The target is the [NiFe]-hydrogenase assembly chaperone HybE from a Gammaproteobacteria bacterium.

Target sequence: MPKRTSSCRWRKGRGMYSGIDRLVSAYRDKVEPRMRDLPVYNAALEVEAVDFEPYEGRLCGVLVTPWCVNLVLLPGEDDDWSWLAPGTRIRVAFPAGEYPCLLSAPEGMLPHLSLPLFTTVQDFADQDTARRVAREVLRQLYQDTRHPAPVDPVDNELDKSGLQQPLSRRRLLHGWLASKEGGA

Starting minibinder: MSPEELMHFIGNFVKKENLEKLLKDIIEVVHAFAKDPDEGEKVLKKFEEKYKKKDTKELKEVIDEIRELLKDDDAAQDVFVQLANEFWDLLPQ

This is the structural model for those sequences.
């Protein structure tokens, strides 16, 4: 009868973080079994949410899976993505630049934005390597390595097909690698 | 792994990505997830034909056909869309 006591009722601030657990569970339960027997599947990896942190009203982190590694943003309280078609690009600004993230909204999952970082993962030898790569990408994303010029509105709006201009992880990773090759 | 080793890993990874690898992945995903295997095979043959002919306009149309084929399976569509966007990104323009 007497439960110990008010702790469960006073966790409304944690509702945002429960989205991470639901995301991971949905990928493990609804997607992973269907991918497990495919050549794209890397059994050395597992579904893991890496370093999800608040960023401008959303949770942002990296989702590692046996078939892809994506930057992910979960919707904040002011986001209503229910009217957007899957694959719609939403521009998200980070200190490192602006990137068009794809809307992912599989049935039974929270809608989320994905920026594909690695669409093939067979070269990851283990989870620790994938986790370390994920953390380094996040660190670079949050670093203002150059003070970007003021952002002008870009005319390319997101369209309903979800197939957009090449503004994906390739631009992020190539730009980051080029800026780091200086040295000596 | 040191930061330098991570950079080399990422750099090698980016250099290894290519259209042929993504094409194989797309084929496998569509084969696995198409509700009607015969329709999946048919659309994949179109996809490969348009790719071999370097017919970018018709490739986009076939990509849209594959999205429609997978429309009732949101998880499968999500996986396909991510692969297709990277494939499209690598196409010569």
């Amino acid at each position: 009868m007497p439960k110990r006591t008010s702790s469960c009722r006073w966790r409304k601030g944690r509702g945002m973080y429960s989205g991470i657990d639901r995301l991971v569970s949905a990928y493990r339960d609804k997607v992973e079994p269907r991918m497990r027997d495919l050549p794209v599947y890397n059994a050395a990896l597992e579904v893991e949410a890496v370093d999800f942190e608040p960023y401008e009203g959303r949770l942002c982190g990296v989702l590692v899976t046996p078939w892809c590694v994506n930057l992910v943003l979960l919707p904040g309280e002011d986001d209503d993505w229910s009217w957007l078609a899957p694959g719609t690009r939403i521009r998200v600004a980070f200190p490192a630049g602006e990137y068009p993230c794809l809307l992912s909204a599989p049935e039974g999952m929270l809608p989320h934005l994905s920026l594909p970082l690695f669409t093939t993962v067979q070269d990851f030898a283990d989870q620790d390597t994938a986790r370390r790569v994920a953390r380094e990408v996040l660190r670079q994303l949050y670093q203002d390595t150059r003070h970007p010029a003021p952002v002008d509105p870009v005319d390319n709006e997101l369209d309903k097909s979800g197939l957009q201009q090449p503004l994906s992880r390739r631009r992020l990773l190539h730009g980051w690698l080029a800026s780091k090759e200086g040295g000596a | 792994m040191s930061p330098e080793e991570l950079m080399h890993f990422i750099g090698n990874f980016v250099k290894k990505e290519n259209l042929e690898k993504l094409l194989k992945d797309i084929i496998e995903v569509v084969h696995a997830f198409a509700k009607d295997p015969d329709e999946g095979e048919k659309v994949l043959k179109k996809f490969e034909e348009k790719y071999k002919k370097k017919d970018t306009k018709e490739l986009k149309e076939v990509i849209d056909e594959i999205r429609e084929l997978l429309k009732d399976d949101d998880a499968a569509q999500d996986v396909f869309v991510q692969l297709a966007n990277e494939f499209w990104d690598l196409l010569p323009q």

Every structure and outcome here comes from computation, and none from experiment.

How should changing the binder's glutamate 17 to leucine and alanine 84 to valine affect binding relative to the template, our best design so far?

Result: Likely much impaired, with no reliable pose. In the starting design, Glu17 sits in the loop after helix 1, hydrogen bonding to the target's Thr119 and forming salt bridges with Arg169 and Arg170. Leucine can do neither, a plausible cause, although Val84 in helix 5 may contribute. Both changes are dropped.

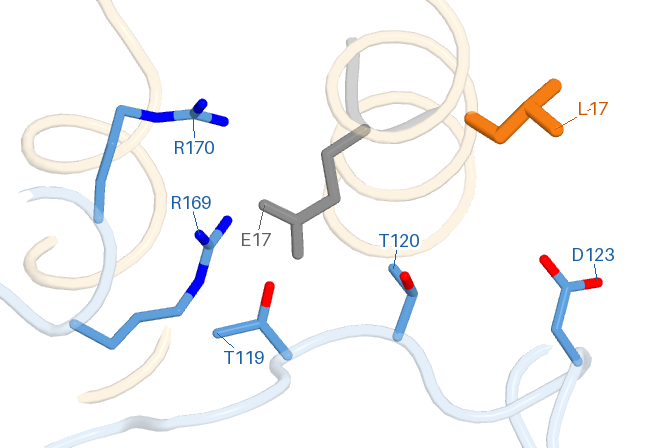
Glutamate 17 to leucine, laid onto the template's pose near Thr119, Arg169 and Arg170, with the old side chain gray, the new one orange and target residues blue. Each close-up shows one of several predicted models, with close polar atoms joined by dashes; a bond that most other predictions lack is treated as absent in the text.

Do phenylalanine 13 to tyrosine and alanine 75 to isoleucine strengthen binding?

Result: Yes, predicted binding is much stronger. In helix 1, Tyr13 still rests against the target's Phe118 and Thr120, trading contact with Asp123 and Phe124 for hydrogen bonds to Thr119 and Thr120. In helix 5, Ala75 hardly reached the target, whereas the larger, hydrophobic Ile75 settles against its Lys30 and Val31. Either could explain the gain, and this candidate becomes the template.

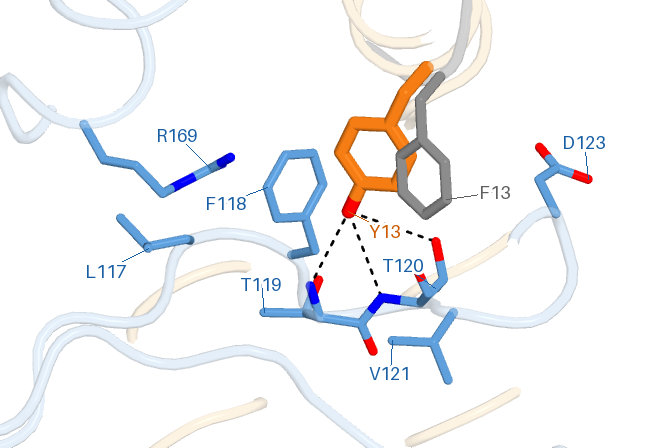
Phenylalanine 13 to tyrosine beside the target's Phe118, Thr119, Thr120 and Asp123.

What would you expect from phenylalanine 9 to alanine?

Result: Probably no difference in binding. Phe9, in helix 1, lies against the target's Asp123, Phe124, Thr129 and Val133, and alanine gives all that up. The pose shifts and the binder's Ile10 gains contact with the target's Glu136, which may compensate. The template stays.

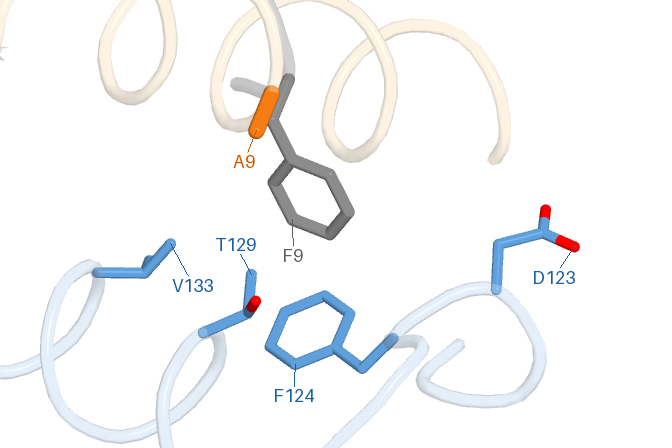
Phenylalanine 9 to alanine near the target's Asp123, Phe124, Thr129 and Val133.

How should a candidate with asparagine 12 to glycine and tryptophan 88 to glutamate compare?

Result: Likely comparable to the template, which we keep. Position 12 in helix 1 makes no lasting contact either way, and Trp88 in helix 5 only grazed the target's Gln164, so there seems little to lose. As the pose shifts, helix 1 contacts with the target's Trp176 disappear, while the binder's Glu86 gains a salt bridge to Lys180.

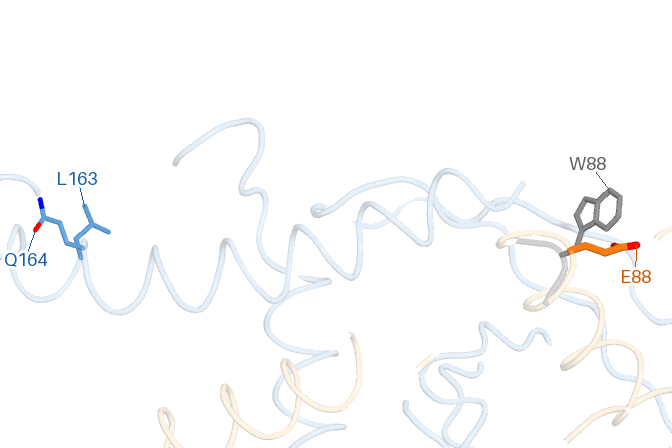
Tryptophan 88 to glutamate near the target's Leu163 and Gln164.

Does aspartate 89 to glutamate strengthen binding?

Result: No, modelled binding stays about the same. Near the end of helix 5, the binder's Asp89 brushes the target's Arg89, and the longer glutamate brushes Ser168 instead. Neither acid finds a firm partner here, and the template stays.

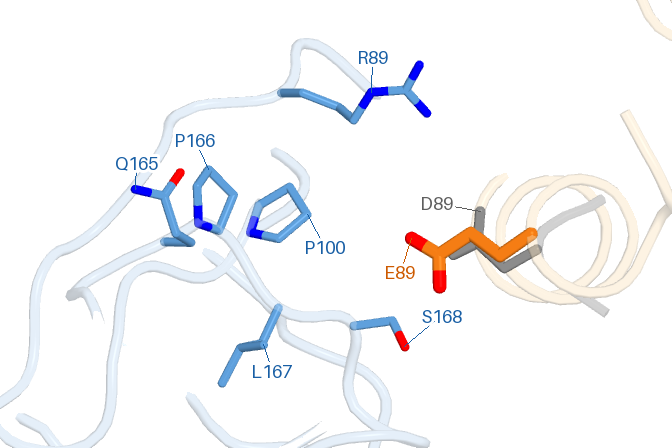
Aspartate 89 to glutamate near the target's Arg89, Pro166 and Ser168.

What might glutamate 28 to arginine and aspartate 89 to alanine do?

Result: Probably nothing to binding strength. Arg28 in helix 2 leans on the target's Pro39 just as glutamate did, suggesting that this contact is indifferent to charge. Ala89 loses only a marginal contact. Neither change is kept.

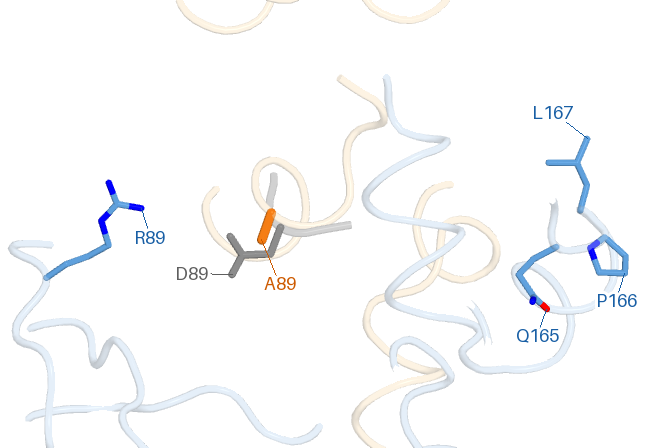
Aspartate 89 to alanine near the target's Arg89, Gln165 and Pro166.

What is the outlook for glutamate 17 to glutamine with aspartate 78 to tyrosine?

Result: Binding is likely impaired. Neutral Gln17 hydrogen bonds to the target's Thr119 but forfeits the salt bridges to Arg169 and Arg170. In helix 5, Asp78 hydrogen bonded to the target's Ser104 and touched Pro106; the bulkier tyrosine bonds to Tyr27 and Asn70 instead, and the binder's Gln82 also loses its bond to Ser104. Either disruption could outweigh the new bonds, and we keep the template.

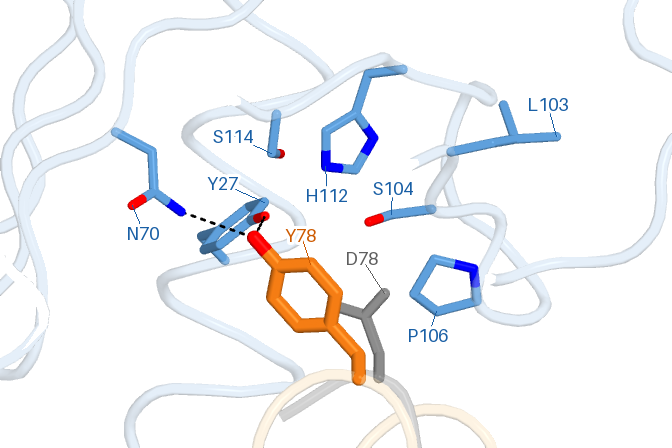
Aspartate 78 to tyrosine among the target's Tyr27, Asn70, Ser104 and Pro106.

Do asparagine 85 to tyrosine and glutamine 93 to alanine strengthen binding?

Result: No, predicted binding gets far weaker, and no convincing complex emerges. Asn85 in helix 5 hydrogen bonds to the target's Arg89 and lies against Leu102, where a large ring may not fit. The terminal Gln93 only skims the target's Gln164, so it seems the less likely cause. Both changes are discarded.

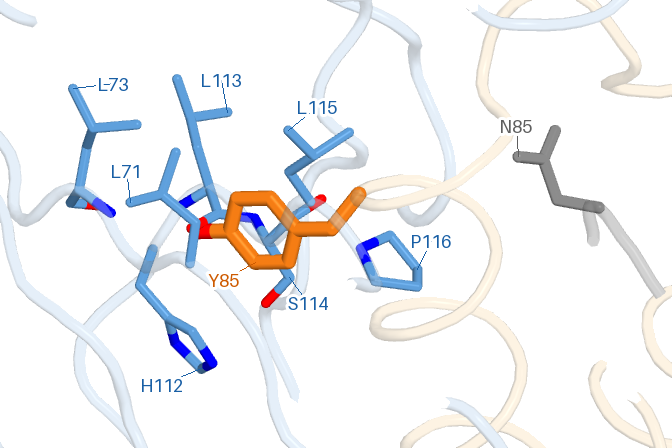
Asparagine 85 to tyrosine, laid onto the template's pose, with the target's Leu113, Ser114 and Pro116.

What would you expect aspartate 89 to arginine to do?

Result: Probably strengthen binding. Where aspartate had only a glancing contact, arginine hydrogen bonds to the target's Ser179 and lies along Lys180 despite their like charges. The binder's Glu17 and Glu86 also gain salt bridges to Lys180, while Val14 replaces Met7 and Ile10 against the target's Trp176. Since glutamate and alanine made no difference, arginine's reach and hydrogen bonding presumably matter more than removing the acid. This candidate becomes the template.

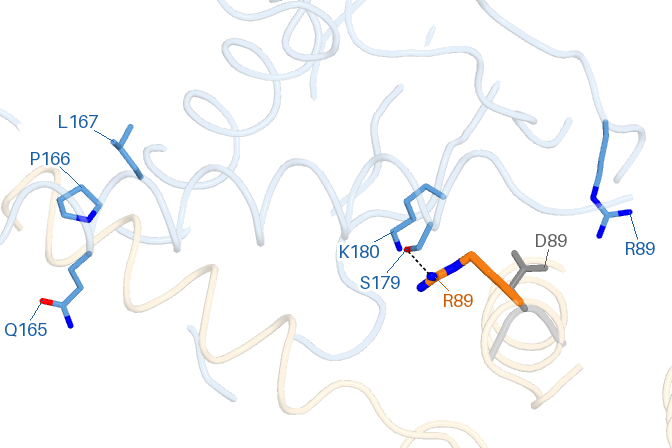
Aspartate 89 to arginine with the target's Arg89, Ser179 and Lys180.

How should lysine 15 to arginine compare with this template?

Result: Likely comparable in binding. This helix 1 position keeps its positive charge and has no stable contact with the target before or after. The template stays.

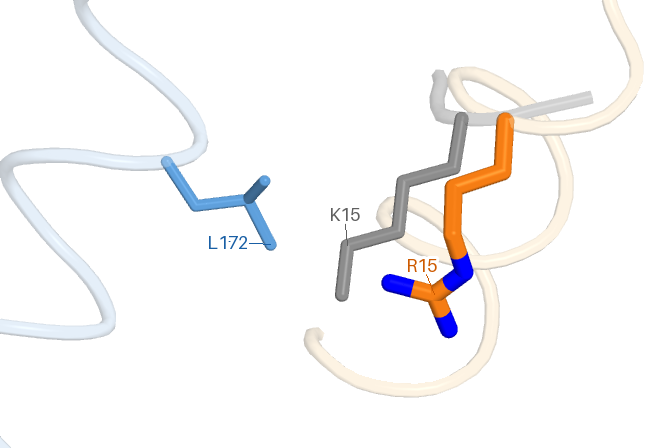
Lysine 15 to arginine with the target's Leu172.

Do phenylalanine 9 to alanine and glutamine 77 to arginine strengthen binding?

Result: No, computed binding gets weaker, and the pose differs. Ala9 again gives up the patch around the target's Phe124. Gln77 in helix 5 had no lasting contact, but arginine touches the target's Thr119 and sits near the positive Arg169 and Arg170. Repulsion is a reasonable suspect, since Ala9 alone was tolerated, though in an earlier template. Neither change is kept.

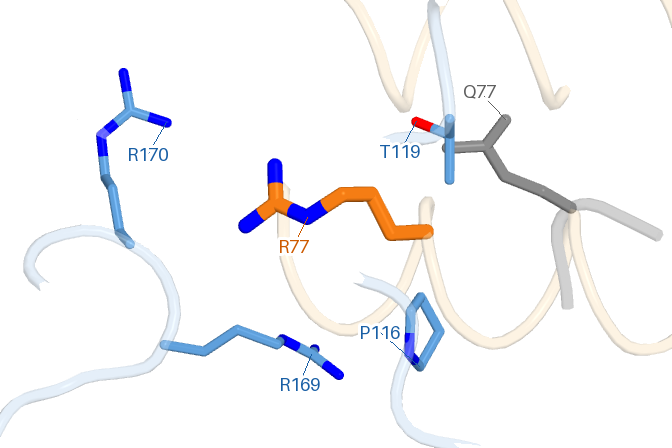
Glutamine 77 to arginine near the target's Thr119, Arg169 and Arg170, with the template laid onto the candidate's pose.

What might phenylalanine 9 to leucine and tyrosine 13 to phenylalanine do?

Result: Probably nothing to binding. The smaller Leu9 holds only the target's Thr129, but Phe13 covers the vacated Asp123, Phe124 and Val133. The binder's Glu17 takes over hydrogen bonding to the target's Thr119. Neighbors appear able to stand in for one another here, and the template stays.

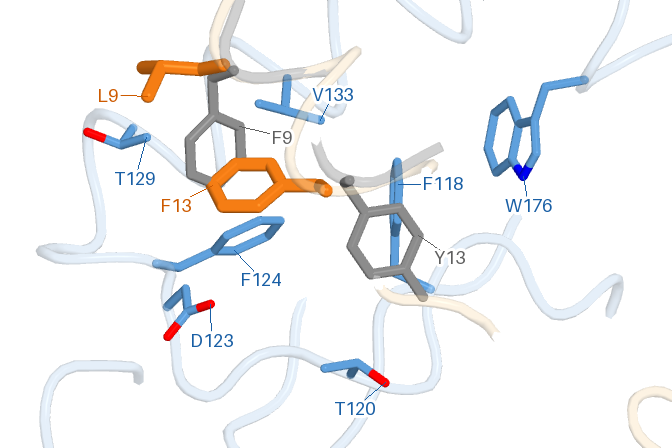
Tyrosine 13 to phenylalanine and phenylalanine 9 to leucine beside the target's Phe118, Phe124, Thr129 and Val133.

How should tyrosine 13 to phenylalanine fare alone?

Result: Likely on a par with the template, which we keep. Removing the hydroxyl costs the hydrogen bond to the backbone of the target's Thr119, but the ring regains Asp123 and Phe124. This even trade suggests that Ile75 supplied the earlier large gain, although it is never tested alone.

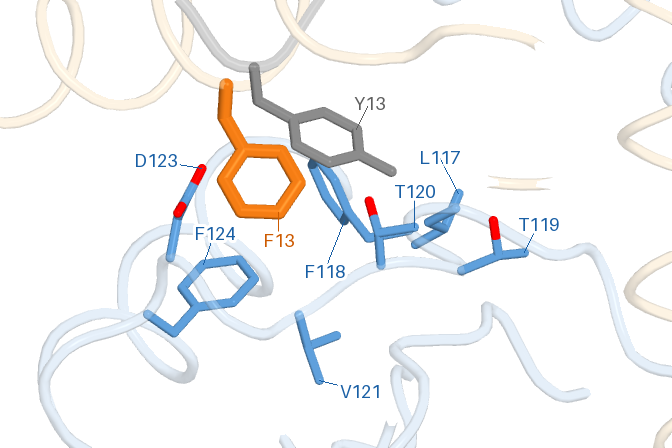
Tyrosine 13 to phenylalanine near the target's Phe118, Thr119, Asp123 and Phe124.

Do glutamate 4 to arginine and valine 81 to tyrosine strengthen binding?

Result: No, predicted binding is far weaker. Val81 in helix 5 just reached the target's Gly87 and Leu102; tyrosine hydrogen bonds to Tyr27, Ser104 and Ser114, but in a different pose. Position 4 in helix 1 moves from grazing the target's Arg169 to grazing the region around Pro86. The ring may be too large for the original arrangement, though the charge reversal could also contribute. Both changes are dropped.

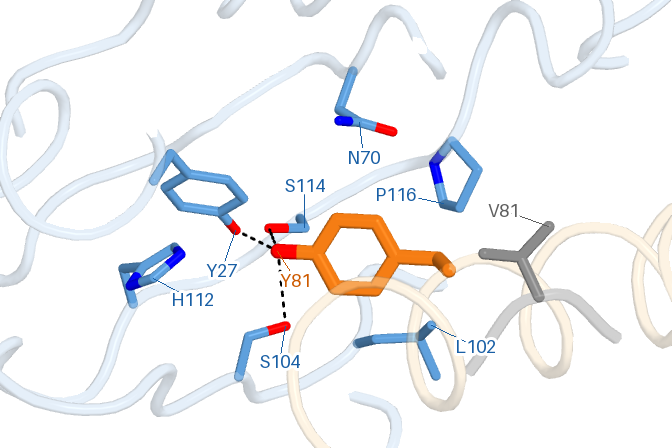
Valine 81 to tyrosine among the target's Tyr27, Ser104 and Ser114, with the template laid onto the candidate's pose.

What would you expect from aspartate 73 to asparagine and aspartate 78 to glutamate?

Result: Probably much weaker binding, with no dependable pose. Asp73, in the loop before helix 5, forms a salt bridge with the target's Arg34 that neutral asparagine cannot make. Glu78 keeps its charge but may be too long for aspartate's fit against the target's Ser104 and Pro106. Even conservative changes can be costly, and the template stays.

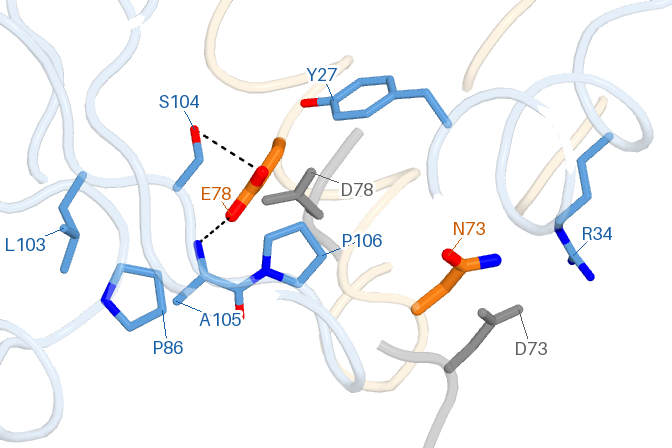
Aspartate 73 to asparagine and aspartate 78 to glutamate near the target's Arg34, Ser104 and Pro106.

What is the outlook for aspartate 73 to alanine with alanine 76 to glutamate?

Result: Binding is likely much impaired, again without a reliable pose. Ala73 cannot pair with the target's Arg34, and an acid at position 76 in helix 5, where alanine skimmed that arginine, does not rescue the candidate. Losing the salt bridge could explain both results at position 73, though each involves a second change. We keep the template.

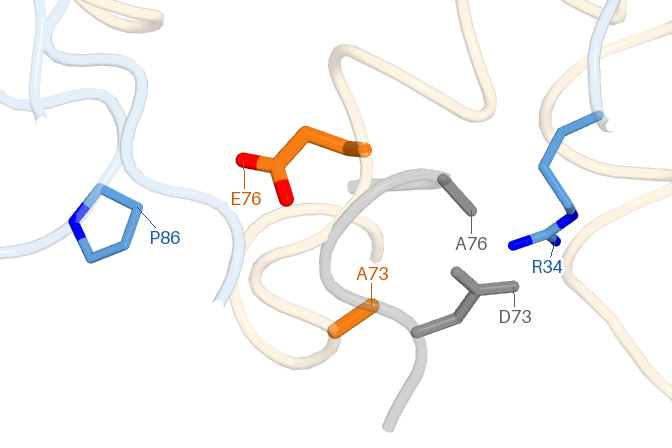
Aspartate 73 to alanine and alanine 76 to glutamate, laid onto the template's pose near the target's Arg34 and Pro86.

Do histidine 8 to glutamine and tyrosine 13 to serine strengthen binding?

Result: Yes, predicted binding is stronger. His8 in helix 1 had no lasting contact, and glutamine only brushes the target's Arg169. Ser13 keeps contact with the target's Phe118 but loses Thr119 and Thr120, while the binder's Val14 and Glu17 now also meet Phe118. Removing the ring may let these neighbors close in, though neither change is tested alone. Both are carried forward.

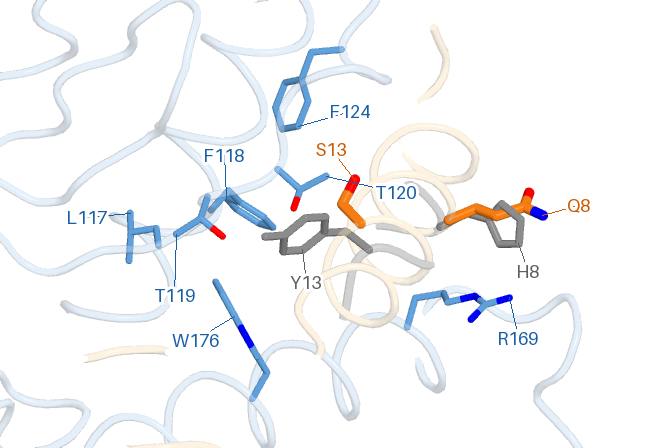
Tyrosine 13 to serine and histidine 8 to glutamine with the target's Phe118, Thr119, Thr120 and Arg169.

That candidate is the best overall. It differs from the start by Gln8, Ser13, Ile75 and Arg89, and is predicted to bind far better, with a confidently modelled interface.

Final sequence: MSPEELMQFIGNSVKKENLEKLLKDIIEVVHAFAKDPDEGEKVLKKFEEKYKKKDTKELKEVIDEIRELLKDDDIAQDVFVQLANEFWRLLPQ

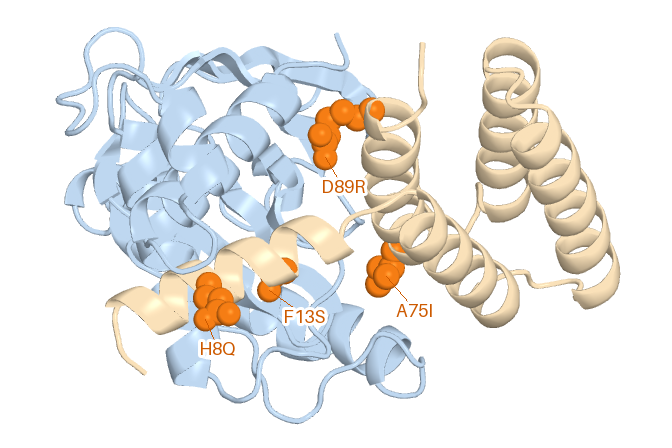
The final complex, with the target pale blue, the binder pale orange and side chains that differ from the start as orange spheres.

So what does this target want? Along helix 5 and the loop before it, the predictions favor Asp73 facing the target's Arg34, a hydrophobic Ile75 against Lys30 and Val31, Asp78 and Gln82 bonding to Ser104, and a compact, polar Asn85 by the target's Arg89. Much of this evidence comes from paired changes, but arginine at binder position 89, reaching the target's Ser179 and Lys180, earns its place alone.

In and just after helix 1, the predictions favor hydrophobic Ile10 and Val14 against the target's Val133, Phe118 and Trp176, and Glu17, which ends up hydrogen bonded to Thr119 and Thr120. Position 13 needs no ring, and positions 9, 15 and 28 appear tolerant. The modelled results argue against neutralizing Glu17 or Asp73, enlarging residues 78, 81 or 85, and putting a positive charge at 77.